Ranked variants of a minibinder against a ribonuclease P protein

The target is the ribonuclease P protein component from Alcanivoracaceae, part of the enzyme that trims precursor tRNAs. Its site combines nonpolar patches on helices and strands with many arginines and lysines.

Target sequence: MSDTAPDFRFRRENRLLTPADFQRVFDQARYRAGSRHFLFLAIENPLAVHRLGLVIPRKRARRAVDRARVKRQLRESFRHRPDILRGLDVVVLLRGGLSDPDPAELRTEVDDLWDKLLAKRTRA

Starting binder, 86 residues: HPLLGEGLLTEPEFHEALRLLIAAGYEIAKLRAARGDNEDDMEVELDPNASRSMLAFLRSKSLEELFDIFVRVLDRMIAYFEAQMQ

Computed backbone of the complex, before any changes:
């Protein structure tokens, strides 16, 4: 039998995939947190998982490597928070332009945004 | 296109802007996939919830024009959210 160890994988069930999924979050975003480069929008879902949708316009990070780094950092920070993000649908928007981002600064900015978003959830 | 204008979106305009954003993301993804590039600006499956006139508008555009439309609509939507975050 497999153990009940924490599952940190980023699976299809952890992704917002349909237009209706994105529409619901955009229309009903109860929790909102912003930073220089990102806007996080979130709402509760009726599931036992957390789901992520990314909006990373090419115009905001023109090099493919920069977009890949941003997407990876967002997915990594998300998938390692399965308990605290449980039951949230989250959309992340890249609203500020990025070029050759410093990985440590990006990580700090993203981690702070999760904290800000979750603080709004506990006050709601 | 009215949603590419200026000024803060009204609530009905925001809902239509969202449909346009999603549909534009679809068209971008389709054109990029046809060029062997699987990167998406917005990770959404096929079948956008858009009207025939909206789809005809988007399908008349080049990939570069679609990138511009996408970010312009997104910026208007972000402004809508920022007005509500005060």
């Amino acid at each position: 039998m497999s153990d009940t160890a924490p599952d940190f994988r980023f699976r299809r069930e952890n992704r917002l995939l349909t237009p209706a999924d994105f529409q619901r979050v955009f229309d009903q975003a109860r929790y909102r947190a912003g930073s220089r480069h990102f806007l996080f929008l979130a709402i509760e879902n009726p599931l036992a998982v957390h789901r992520l949708g990314l909006v990373i316009p090419r115009k905001r990070a023109r090099r493919a490597v920069d977009r890949a780094r941003v997407k990876r950092q967002l997915r990594e920070s998300f998938r390692h928070r399965p308990d605290i993000l449980r039951g949230l649908d989250v959309v992340v928007l890249l609203r500020g332009g990025l070029s050759d981002p410093d990985p440590a600064e990006l990580r700090t900015e993203v981690d702070d945004l999760w904290d800000k978003l979750l603080a709004k959830r506990t006050r709601a | 296109h009215p949603l590419l204008g200026e000024g803060l979106l009204t609530e009905p305009e925001f809902h239509e802007a969202l449909r346009l954003l999603i549909a534009a993301g679809y068209e971008i993804a389709k054109l990029r996939a046809a060029r062997g590039d699987n990167e998406d600006d917005m990770e959404v499956e096929l079948d956008p919830n858009a009207s025939r006139s909206m789809l005809a508008f988007l399908r008349s555009k080049s990939l570069e024009e679609l990138f511009d439309i996408f970010v312009r609509v997104l910026d208007r939507m972000i402004a809508y959210f920022e007005a509500q975050m005060q």

The binder meets this site with its first helix, its third helix and a long loop. All structures and binding effects described here are computed, and none is measured. Each design is compared with its parent, the best design up to that point.

The first replacement, V71E, changes a third-helix valine lying against target K59 and R60. For this variant, predicted affinity improves, and it becomes the parent. The glutamate rests on K59 without a salt bridge, so the benefit may come from general attraction to this basic patch.

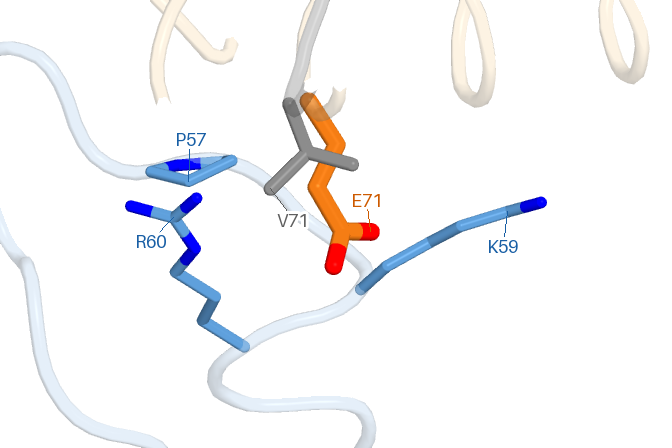
V71E beside target P57, K59 and R60, with the old side chain gray, the new one orange and target residues blue. In every panel, a dashed line is a polar contact in that particular model; a bond that most other predictions lack is treated as absent in the text.

Loop residue M42 sits against target F22 and V55. Were the binder to take on M42S, the expected result would be a large loss of binding. Serine finds no lasting contact, and binder D40 and D41 lose backbone hydrogen bonds to the target. Methionine probably anchors this stretch of loop.

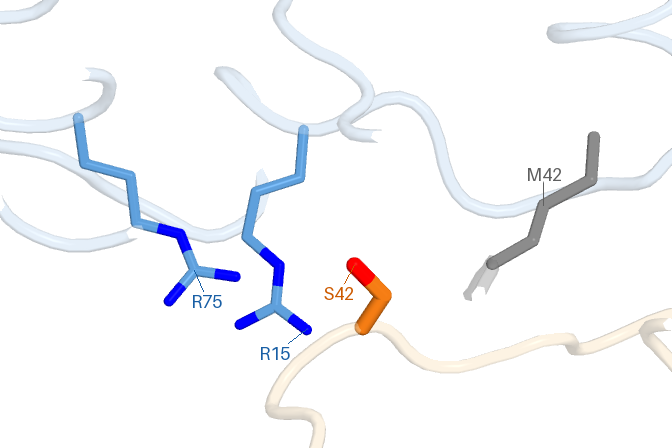
M42S with target R15 and R75, the old binder laid onto the new pose.

F70Y adds a hydroxyl to a third-helix ring that covers target V55 and P57. The verdict is a large predicted loss. Tyrosine only grazes V55, and binder M42 also loses that contact. This nonpolar patch likely has no place for a polar group.

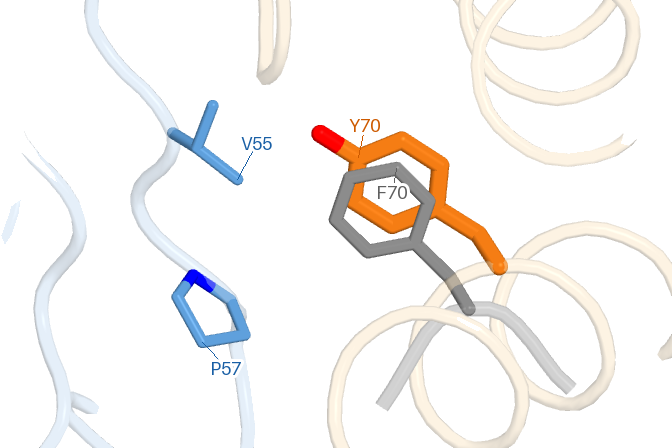
F70Y with target V55 and P57.

The next design combines F14M, V44I and D75W. In the parent, first-helix F14 touches target F26, loop V44 touches target P19 and F22, and third-helix D75 forms a salt bridge with target R60. Predicted affinity declines. All three keep their partners, though tryptophan trades the salt bridge for packing. No single replacement can be blamed.

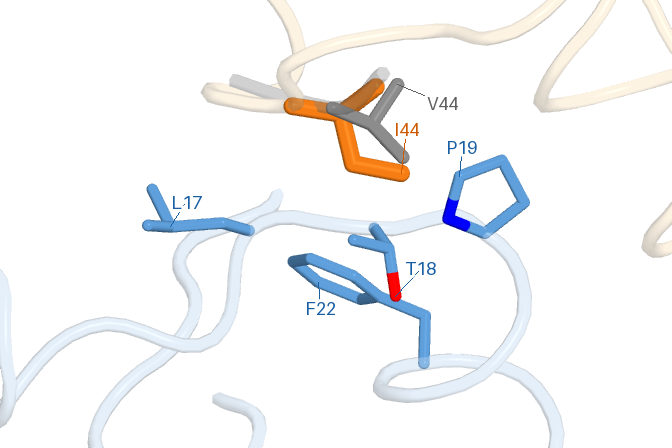
V44I with target L17, T18, P19 and F22.

Third-helix F67 leans on target R58. With F67E, binding would be expected to weaken. The glutamate holds no steady contact, and although binder D37 now pairs with R58, that apparently does not repay the lost packing in this parent.

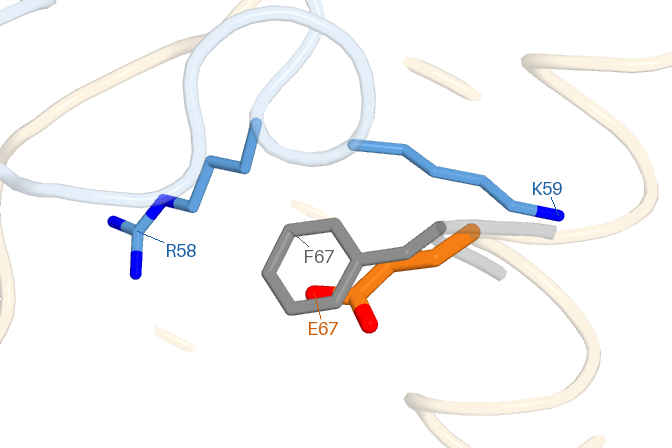
F67E with target R58 and K59.

D47E lengthens a loop side chain that rests on target P19. The computed verdict is a loss. Glutamate hardly reaches the proline, and since the charge is unchanged, fit is the likelier cause.

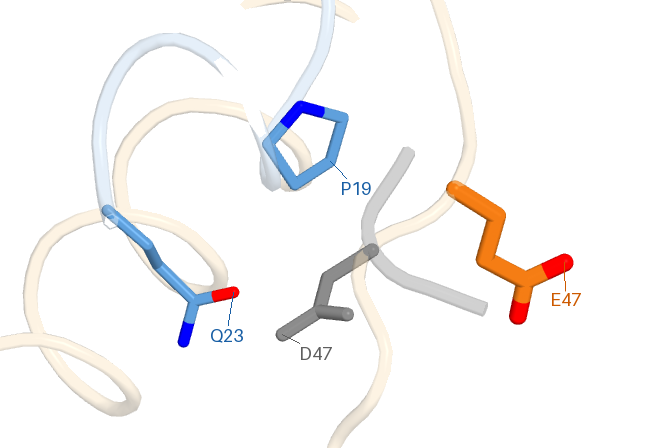
D47E with target P19 and Q23.

L46M, F81Y and E82R come together. Loop L46 brushes target P19, while on the third helix F81 lies against target F26, L39 and L41, and E82 pairs with target R95. For this variant, modelled affinity falls. Methionine stays marginal, tyrosine hydrogen-bonds to the F26 backbone but leaves L39, and arginine loses the salt bridge. Either altered packing or charge repulsion could be responsible.

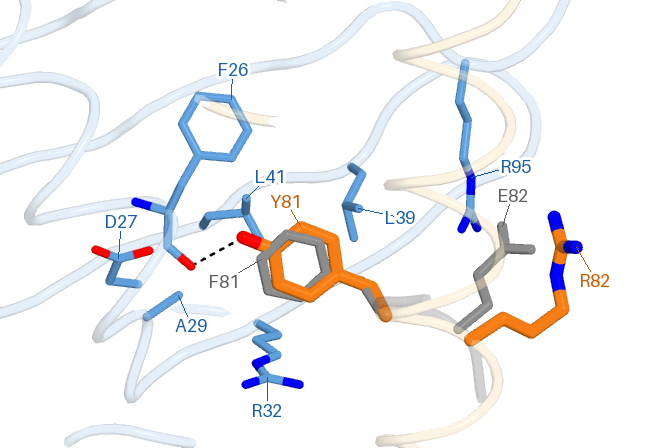
F81Y and E82R with target F26, D27, A29, R32, L39, L41 and R95.

Loop E45 meets target L17 through packing and a backbone hydrogen bond. Were the binder to carry E45S, predicted binding would drop. Serine keeps the hydrogen bond but not the packing, which suggests that the longer, acidic side chain also contributes.

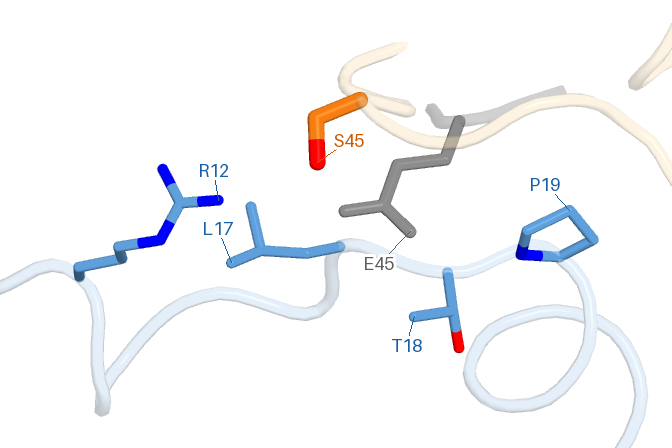
E45S with target R12, L17, T18 and P19.

I22R replaces a first-helix isoleucine in contact with target P19 and Q23. The prediction is a large loss. Arginine retains only P19, and new contacts along the binder's loop do not compensate. A long, positive side chain probably fits poorly against this partly nonpolar face of a basic protein.

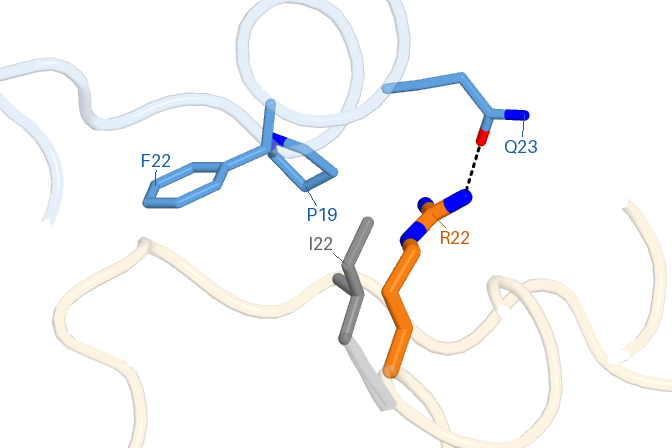
I22R with target P19, F22 and Q23.

E82Q removes the charge that pairs with target R95. Predicted affinity holds steady, and the parent stays. Glutamine makes only faint contact with R95, so this salt bridge seems to be worth little.

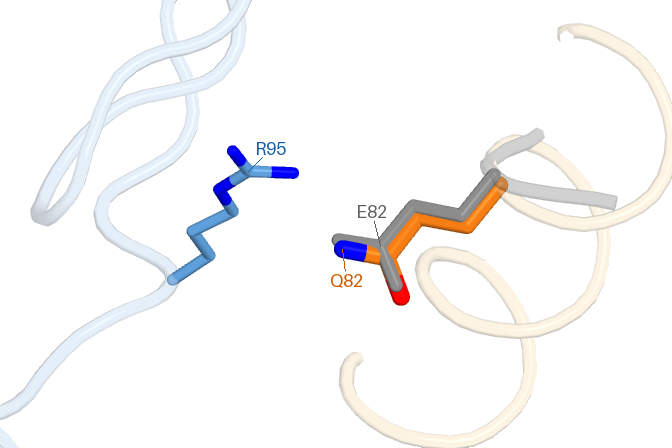
E82Q with target R95.

First-helix L18 presses on target Q23 and F26. With L18A, the expected result is better binding, and this design becomes the parent. Alanine still touches F26, binder L21 joins it there, and binder H15 and R19 gain backbone hydrogen bonds with target Q23. The smaller side chain plausibly lets the helix settle closer.

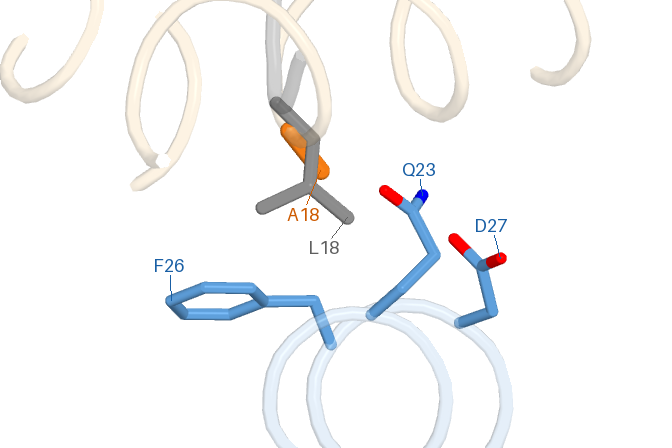
L18A with target Q23, F26 and D27.

D47N, F67E and F81Y alter the residues touching, respectively, target P19, target R58 and the target patch of F26, R32, L39 and L41. The computed verdict is neutral, and none is kept. Asparagine and glutamate make only light contact, while tyrosine hydrogen-bonds to the F26 backbone and binder D37 pairs with R58. Gains and losses may cancel.

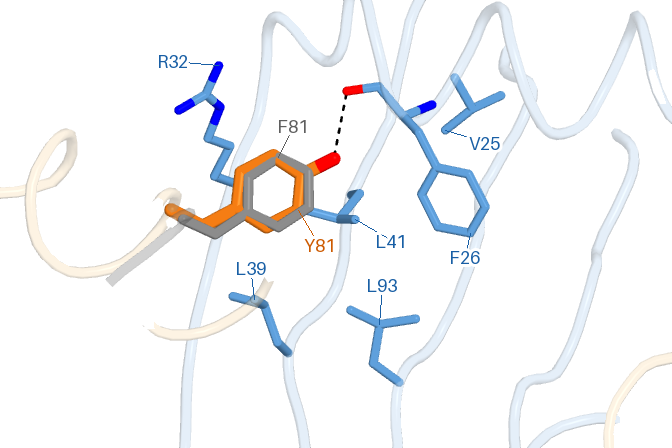
F81Y with target V25, F26, R32, L39, L41 and L93.

F67E is then made alone, removing the ring from target R58 in the parent that carries L18A. Predicted affinity is about unchanged, and the parent stays. Glutamate skims target K59, and binder D37 again pairs with R58. The contacts do not clearly explain why the same replacement cost more earlier.

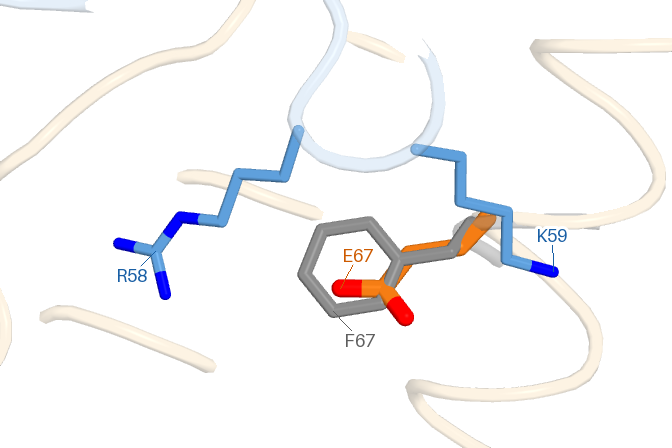
F67E with target R58 and K59.

Third-helix I78 lies along target R95. Were the binder to take on I78A, modelled binding would weaken. Alanine leaves R95 and scarcely meets target L39, so it is probably too small to fill this space.

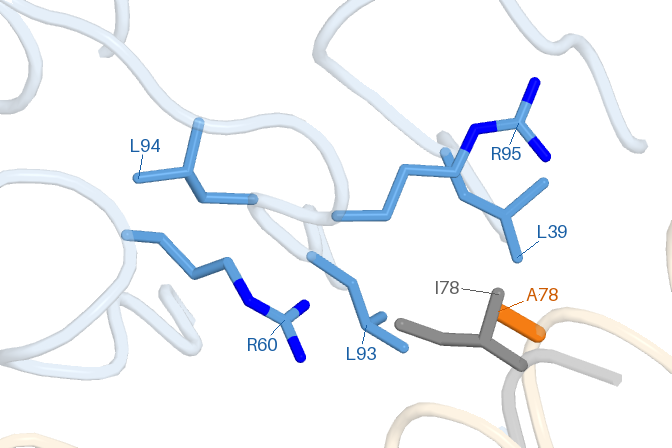
I78A with target L39, R60, L93, L94 and R95.

E39V, E43D and L46V all fall in the loop. Binder E39 forms salt bridges with target R67 and K71, E43 forms one with target R15, and L46 brushes target P19. The verdict is a predicted loss. Neither valine holds a contact, the aspartate pairs with target R12 instead, and binder D40 and D41 lose backbone hydrogen bonds. The loop appears to shift, though the cause cannot be assigned to one replacement.

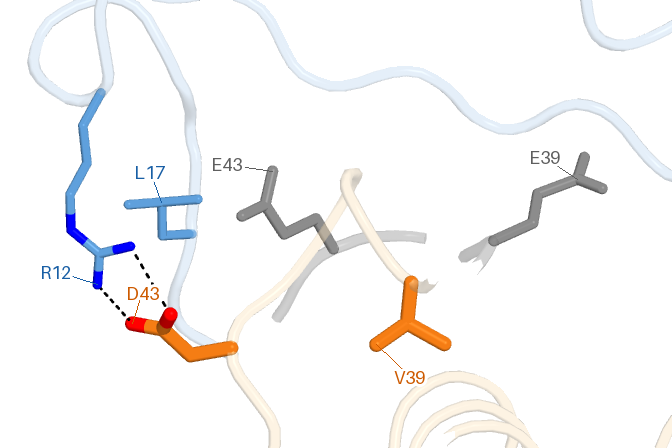
E43D and E39V with target R12 and L17, the old binder laid onto the new pose.

Another design joins D40P, L46P and F67E. In the parent, loop D40 has a backbone hydrogen bond with target K71, L46 grazes target P19, and F67 rests on target R58. Predicted affinity improves, and all three are carried forward. The prolines hardly touch the target, the glutamate lies against target K59, and binder D37 pairs with R58. Since F67E alone is neutral in this parent, one or both prolines probably contribute, perhaps by stiffening the loop.

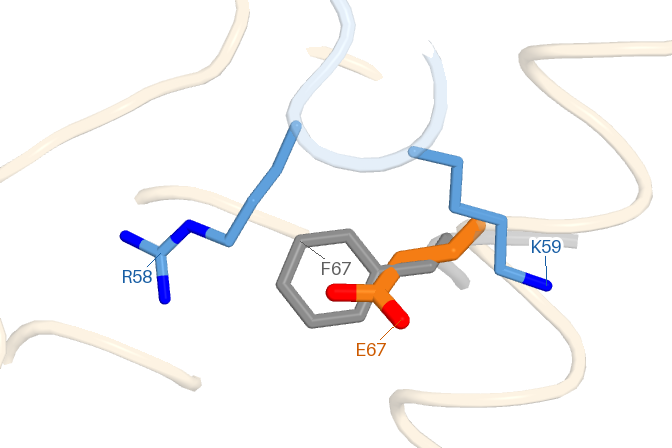
F67E with target R58 and K59.

Binder D75 forms a salt bridge with target R60. With D75W alone, essentially no change in binding is expected, and the parent stays. Tryptophan lies against R60 and binder I78 gains contact with target L93, so packing may make up for the lost charge pair.

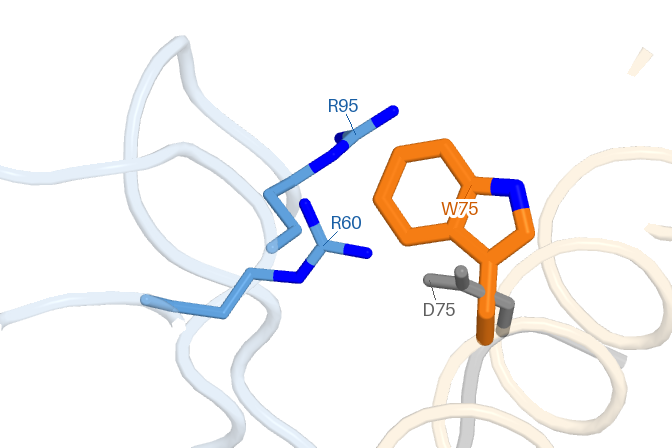
D75W with target R60 and R95.

The best design overall carries L18A, D40P, L46P, F67E and V71E. It is predicted to bind far better than the start, and its interface is modelled with confidence.

Final sequence: HPLLGEGLLTEPEFHEAARLLIAAGYEIAKLRAARGDNEPDMEVEPDPNASRSMLAFLRSKSLEELEDIFERVLDRMIAYFEAQMQ

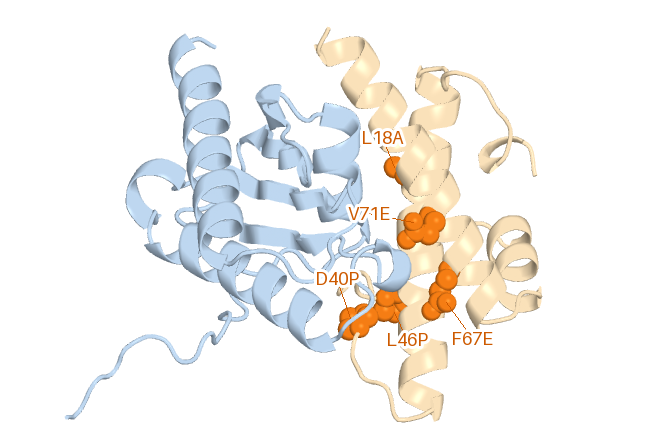
The whole final complex, with the target pale blue, the binder pale orange and side chains that differ from the start as orange spheres.

The predictions favor a nonpolar core, with binder M42 and F70 over target F22, V55 and P57, and binder I22 against the target helix that runs through P19 and F26. Serine at 42, tyrosine at 70 and arginine at 22 bring the largest predicted losses and are best avoided. The preferred size depends on the position: alanine does better than leucine at binder 18, isoleucine better than alanine at 78, and aspartate better than glutamate at 47.

Around that core, the predictions favor glutamate at binder 71, which pairs with target R60 in the final design, and at binder 45, beside target L17. Not every charge pair is needed, since binder 75 tolerates tryptophan and 82 tolerates glutamine. They also favor a loop that keeps its backbone hydrogen bonds to target I56 and L17. Keeping the glutamates at binder 39 and 43 and placing prolines at 40 and 46 look helpful too, though that evidence comes only from combined replacements.